# Mutational analysis of a nanobody designed against an OmdA domain containing protein

The target is an OmdA domain containing protein from Actinomycetes.

Target sequence: MLSGVEVLVADRAGWRGWLAQHHATEPAAWVILTKKGGTVTALSYEDAVLEALCFGWIDGQGRGRDAETTFIRFTPRGPKSKWSMSNVRRVALLEDEGLMTDAGRAVIEAAQADGRWDAAIAAD

Starting nanobody (VHH) sequence, numbered sequentially along the chain: QVQLVESGGGLVQAGDSLRLSCAASGRTSSISMMAWFRQAPGKEREFVAAITRRGGTTYYADSVRGRFTISKDNAKNTVNLRMNSLKSEDTAIYYCAASRIEIVGGGIKDRFYDYWGQGTQVTVSS

Here is the predicted structure of the unmutated complex.
């Protein structure tokens, strides 16, 4: 129903590499993550969210895949996409570690310019 | 529903080259990755080479690296395996496989492939 290429990466670096190559041209990705106790991938949900932020992408709905795995859908942030204080904090960490890219900064700058960034802080 | 049809197998001498082709038909837009596997008599099916649809990234088993080249023609929905410097240990049934998922950093497990061809025999004699 919802579109997006289904992607399996070995770890966080693999997900970052996919985003670096495809973030500007792909409309969505269904990322395969391992359920608790599984070994299909070393990519954690938190690390997937962190790398998505670096490239101006956001997590969305989950979907079951099989007994060992699940999907989480990632997409570029839209111009009306809301920000959370959790993601504001994650951005600060990513800048401190030198991981943020210009694509991620552009999306953040747009949210700062139109008040969505300040709304996330105020709602905390 | 994707159908895969291999061609190009045969009997050759050690040191010769062969080119295998795999034509995909059906819902080919759902394919994210294509690969070749092989199975020698009495052995488990093993990974040979894979190529991603997007970006054309290639992966090779160590035993074929430098001798085999995988390539694709997205317009024709075909994947080719050029096999140079063939050895007797390359004798096997070669299978084309396709996956709906893009496997970054490791496309080597047969359980990740949704569609399989019938196989084509390659025999390398001395």
């Amino acid at each position: 129903m919802l579109s997006g290429v289904e992607v399996l990466v070995a770890d966080r670096a693999g997900w970052r590499g996919w985003l670096a190559q495809h973030h500007a041209t792909e409309p969505a990705a269904w990322v395969i993550l391992t359920k608790k106790g599984g070994t299909v991938t070393a990519l954690s949900y938190e690390d997937a969210v962190l790398e998505a932020l670096c490239f101006g992408w956001i997590d969305g709905q989950g979907r079951g895949r099989d007994a060992e795995t699940t999907f989480i859908r990632f997409t570029p942030r839209g111009p009306k996409s809301k920000w959370s204080m959790s993601n504001v904090r994650r951005v600060a960490l990513l800048e401190d570690e030198g991981l943020m890219t210009d694509a991620g900064r552009a999306v953040i700058e747009a949210a700062q310019a139109d008040g969505r960034w300040d709304a996330a802080i105020a709602a905390d | 529903q994707v159908q895969l049809v291999e061609s190009g197998g045969g009997l050759v001498q050690a040191g010769d080259s062969l080119r295998l082709s795999c034509a995909a038909s059906g819902r080919t837009s759902s394919i994210s990755m294509m690969a070749w596997f092989r199975q020698a008599p009495g052995k488990e099916r093993e990974f040979v080479a894979a190529i991603t649809r997007r970006g054309g990234t290639t992966y090779y088993a160590d035993s074929v690296r430098g001798r085999f080249t995988i390539s694709k023609d997205n317009a024709k929905n075909t994947v080719n395996l050029r096999m140079n410097s063939l050895k007797s240990e390359d004798t096997a049934i070669y299978y084309c496989a396709a996956s709906r998922i893009e496997i970054v950093g490791g496309g080597i497990k047969d359980r990740f492939y949704d569609y399989w061809g019938q196989g084509t025999q390659v025999t390398v004699s001395s």

All structures and binding effects described here are computed predictions, and none is an experimental observation.

## 1. V104Y

In the starting design, V104 of the binder's CDR3 forms a backbone hydrogen bond with target L8 and rests against target V9 and W18. If V104Y goes ahead, the starting design is predicted to remain by far the better binder. The candidate cannot be placed reliably on the target, possibly because a site that fits valine closely has no room for an aromatic ring. The starting design stays as the incumbent.

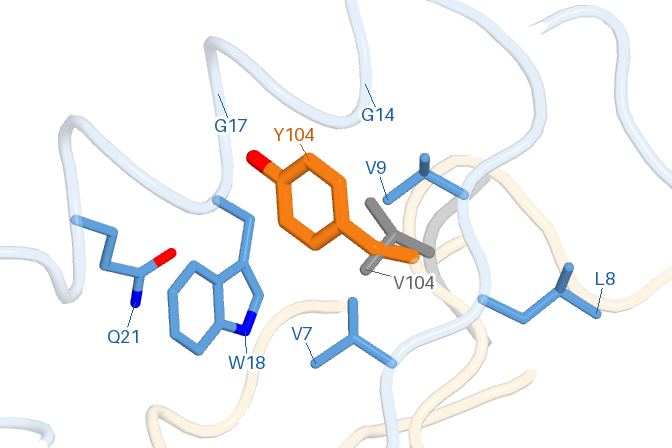
V104Y with target V7, L8, V9, G14, G17, W18 and Q21; close-ups show the old side chain in gray, the new one in orange and target residues in blue. In every panel, a dashed line is a polar contact in that particular model; only those that persist from model to model count as bonds in the text.

## 2. I101K

I101K replaces a CDR3 isoleucine that lies against target E6, L8 and I32. Were the binder to take on this mutation, the predicted result would be a large loss of binding. No dependable binding mode emerges. Although target E6 is acidic, the cost of burying a charge beside target L8 and I32 probably outweighs any attraction. I101 is retained.

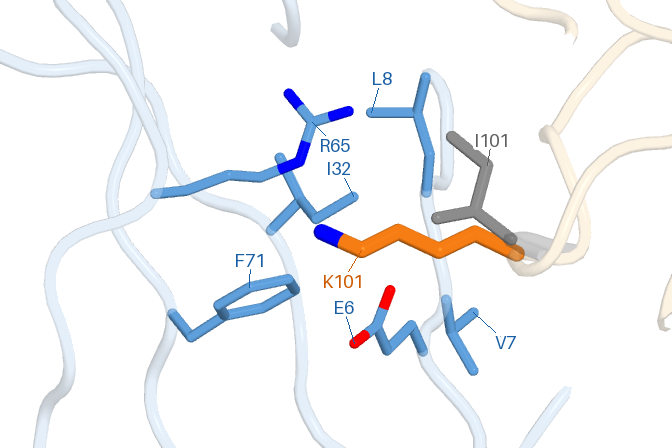
I101K, overlaid on the incumbent's pose, with target E6, V7, L8, I32, R65 and F71.

## 3. F112W

F112W enlarges a CDR3 aromatic residue that contacts target L8. According to the structural model, the mutation increases binding. Tryptophan keeps that contact and also reaches target V40, suggesting that its larger ring system covers more hydrophobic surface. This candidate becomes the incumbent.

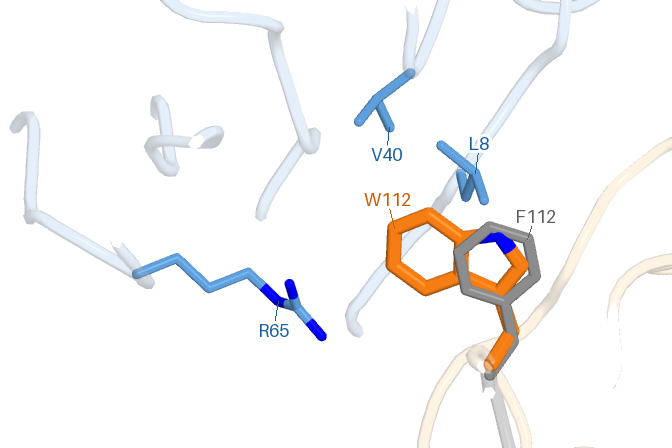
F112W with target L8, V40 and R65.

## 4. G107L

G107L adds a side chain at a CDR3 position with no persistent target contact. With this mutation, the candidate is expected to outperform the incumbent as a binder. The leucine settles against target L8, V9 and A10, while binder I103 loses its contact with target L8. The added nonpolar packing appears to more than compensate, and G107L is carried forward with F112W.

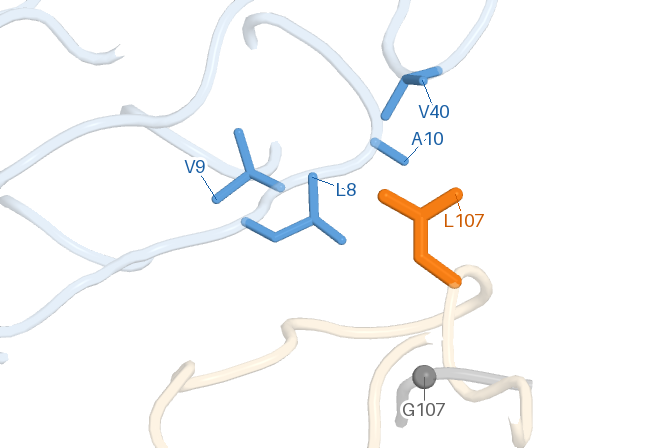
G107L with target L8, V9, A10 and V40.

## 5. V104A+W112L

V104A+W112L shrinks two CDR3 side chains. Binder V104 touches target V9 and pairs with the backbone of target L8, while binder W112 contacts target L8 and V40. Were both mutations adopted, predicted binding would fall sharply. The model finds no convincing placement for this candidate. Lost hydrophobic packing is a plausible cause, but the two effects cannot be separated. Neither mutation is kept.

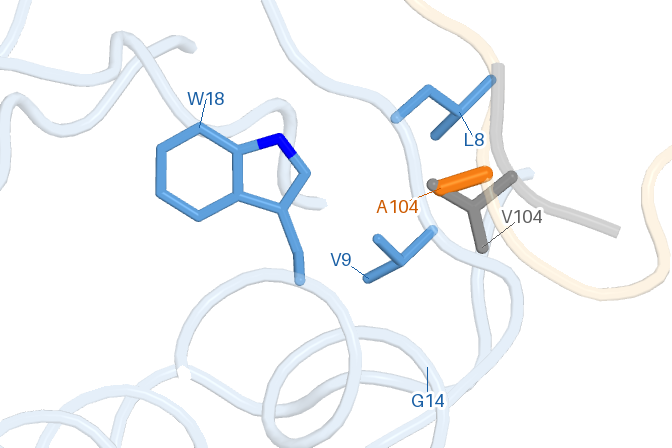
V104A with target L8, V9, G14 and W18.

## 6. G55A

G55A adds a methyl group to a CDR2 glycine that grazes target Q21. In the model, this decreases binding. The alanine brushes target Q21 and H22, and binder W112 gains contact with target R65. However, binder R54 loses target V5, and binder I101 loses target V7. Glycine may permit a loop shape that seats the neighboring interface better, and it is retained.

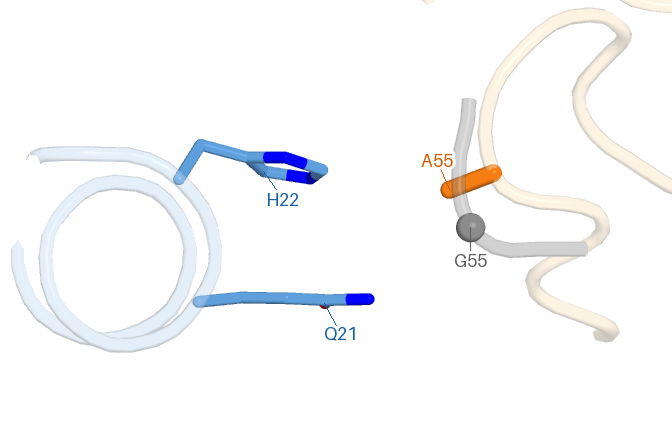
G55A with target Q21 and H22.

## 7. G56D

G56D introduces a carboxylate at a CDR2 position that does not consistently touch the target. If it goes ahead, the candidate is predicted roughly to match the incumbent. The aspartate only skims target Q21 and H22, and binder R54 loses contact with target V5. The charge probably sits too far toward the edge of the interface to matter. The incumbent is unchanged.

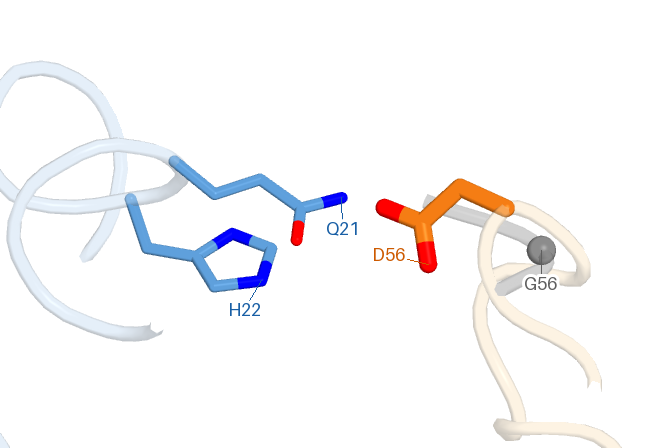
G56D with target Q21 and H22.

## 8. I101H+L107A

I101H+L107A alters two aliphatic CDR3 residues: I101 contacts target E6, V7, L8 and I32, and L107 contacts target L8, V9 and A10. Were the binder to acquire both mutations, the computed outcome would be much weaker binding. No reliable complex is obtained. A polar ring and a shortened side chain could each erode packing around target L8, although their shares are unknown. Both are discarded.

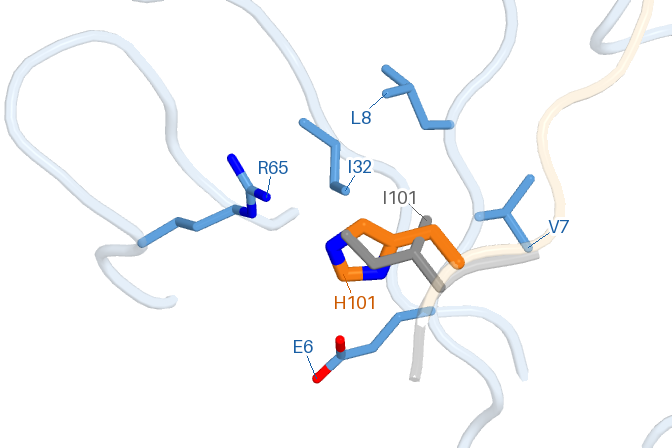
I101H with target E6, V7, L8, I32 and R65.

## 9. E102D+V104I

This candidate combines E102D+V104I in CDR3. Binder E102 forms backbone hydrogen bonds with target E6 and L8 and also hydrogen-bonds to target W18. Binder V104 bonds to the backbone of target L8 and touches target V9. According to the structural model, the pair greatly decreases binding.

Yet all these interactions persist, and I104 adds contact with target W18. Only the contact between binder R54 and target V5 disappears, so the contacts do not readily explain so large a loss. The incumbent stands.

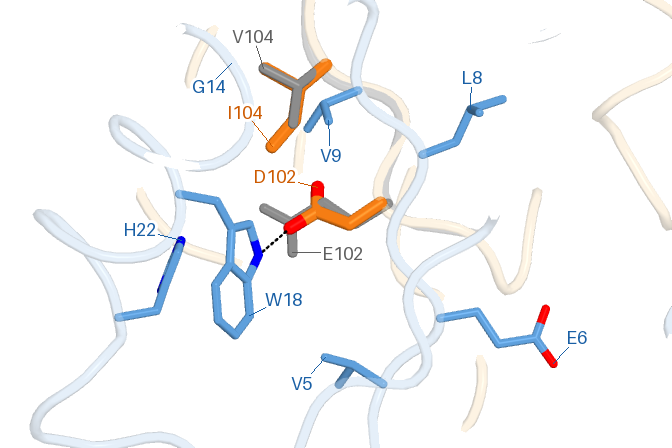
E102D+V104I with target V5, E6, L8, V9, G14, W18 and H22.

## 10. T57Q+I101D

T57Q+I101D changes a CDR2 threonine that hydrogen-bonds to target Q21 and the CDR3 isoleucine lying against target E6, V7, L8 and I32. If both go ahead, the incumbent is predicted to be much the stronger binder. The candidate's position on the target is unresolved. Aspartate seems ill suited to a largely nonpolar site beside acidic target E6, though this candidate alone cannot assign the loss. Neither mutation advances.

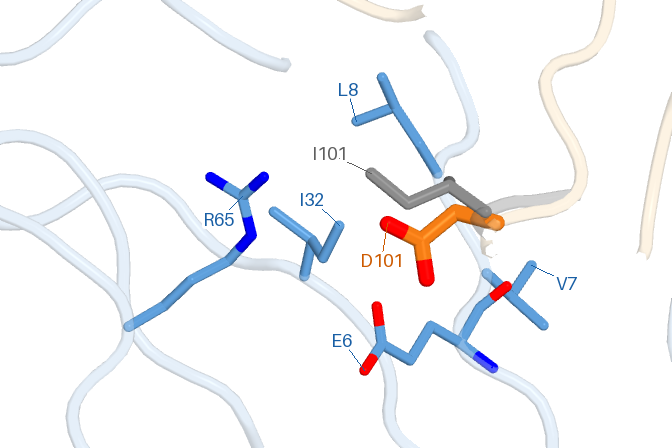
I101D, overlaid on the incumbent's pose, with target E6, V7, L8, I32 and R65.

## 11. T57Q

Here T57Q appears alone, replacing the binder threonine that hydrogen-bonds to target Q21. Were the binder to take it on, essentially no change in binding would be expected. Glutamine makes no lasting target contact, so the hydrogen bond seems dispensable. This points to I101D as the main liability in candidate 10. The incumbent keeps T57.

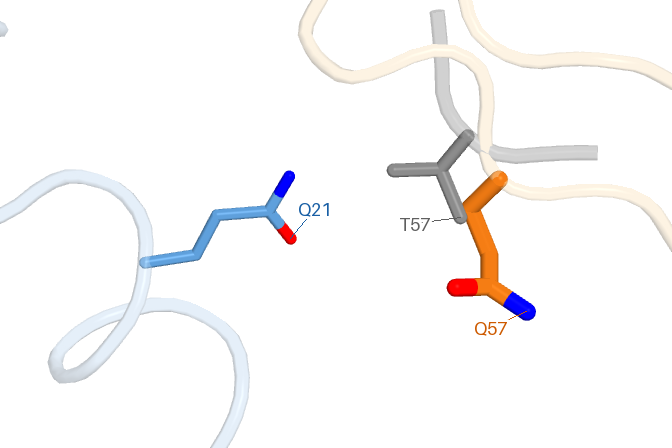
T57Q with target Q21.

## 12. T57N

T57N substitutes a shorter amide for the same threonine, the hydrogen-bond partner of target Q21. The model indicates that this increases binding. Asparagine also bonds to target Q21. Its geometry may be more favorable, but the unchanged pairing does not itself explain the gain. T57N joins G107L and F112W in the incumbent.

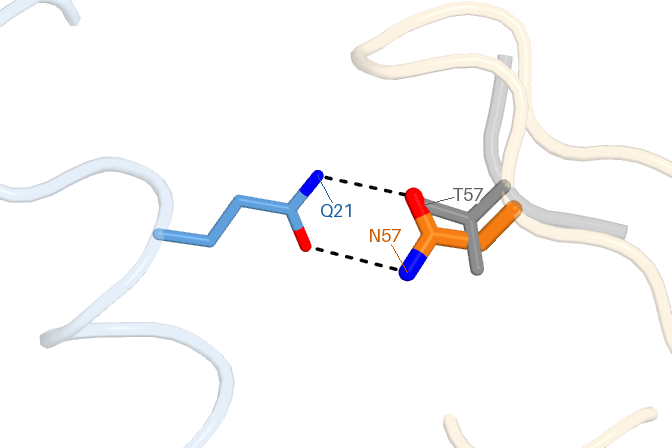
T57N with target Q21.

## 13. M33Q+I108W

M33Q+I108W changes one residue in CDR1 and one in CDR3, neither in regular contact with the target. If the pair goes ahead, the incumbent is predicted to be outperformed.

The new side chains also lack stable target contacts, but other binder residues gain them: R54 packs against target E26, V104 forms a backbone hydrogen bond with target A10, and W112 reaches target R65. An indirect effect on loop conformation is plausible, though neither mutation can be credited individually. Both are carried forward.

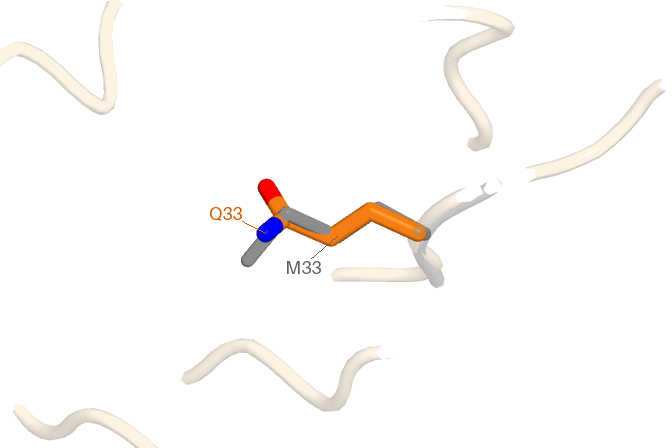
M33Q, with no target residue near enough to be drawn.

## 14. E102H

E102H replaces the CDR3 glutamate whose backbone pairs with target E6 and L8. Were the binder to adopt it, the modelled result would be a loss of binding. Histidine preserves the backbone pairing, hydrogen-bonds to target W18 and lies against target W18 and H22, while binder L107 gains contact with target V9. These additions do not account for the decline, which might reflect the lost charge or the cost of accommodating a rigid ring. E102 stays.

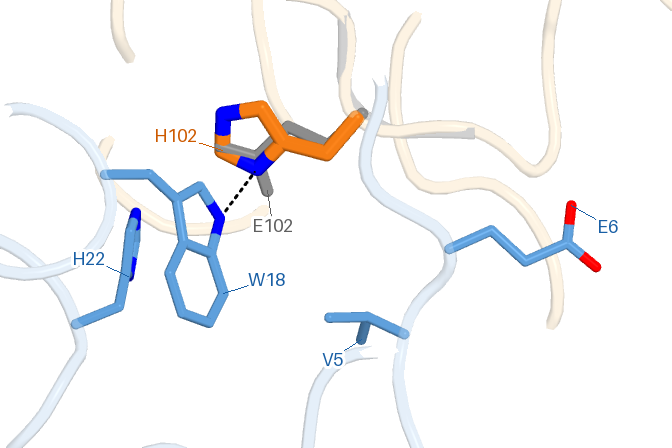
E102H with target V5, E6, W18 and H22.

## 15. N57T

N57T restores the original CDR2 threonine in place of the asparagine bonded to target Q21. According to the structural model, the reversion leaves binding about the same. Threonine maintains the hydrogen bond. The earlier advantage of asparagine may therefore depend on the surrounding sequence, which now includes M33Q+I108W. The incumbent retains N57.

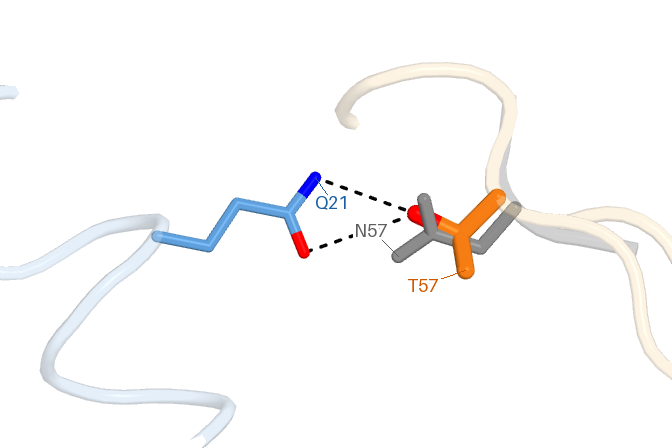
N57T with target Q21.

## Final design and target preferences

The best design overall is candidate 13, which carries M33Q+T57N+G107L+I108W+F112W. It is predicted to bind far better than the starting nanobody, and its interface is modelled with confidence.

Final sequence: QVQLVESGGGLVQAGDSLRLSCAASGRTSSISQMAWFRQAPGKEREFVAAITRRGGNTYYADSVRGRFTISKDNAKNTVNLRMNSLKSEDTAIYYCAASRIEIVGGLWKDRWYDYWGQGTQVTVSS

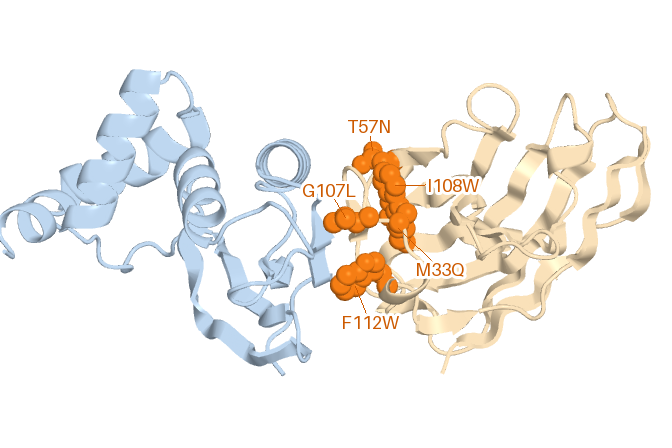
The final complex, with the target in pale blue, the binder in pale orange and side chains that differ from the start as orange spheres.

The predictions favor a binder whose CDR3 pairs with the target backbone at E6, L8 and A10, through binder E102 and V104, and surrounds target L8 with hydrophobic side chains. Binder I101, I103, L107 and W112 supply that packing. Isoleucine at 101 also reaches target V7 and I32, leucine at 107 reaches target A10, and tryptophan at 112 extends to target V40 and R65.

Polar contacts flank this core. Binder R54 forms a salt bridge with target E26, and binder R111 forms salt bridges with target D66 and E68 despite lying near target R65, although neither binder arginine is varied here. The predictions support a short hydrogen-bonding side chain at binder position 57, facing target Q21, along with glycine at 55 and the Q33 and W108 pair.

The models disfavor a charged residue at binder position 101, tyrosine at 104, histidine at 102 and alanine at 55. They also disfavor the paired mutations that trim the hydrophobic core, and even the conservative E102D+V104I. The safest predicted choice is to preserve binder I101, E102 and V104 and add nonpolar surface around them, at positions 107 and 112.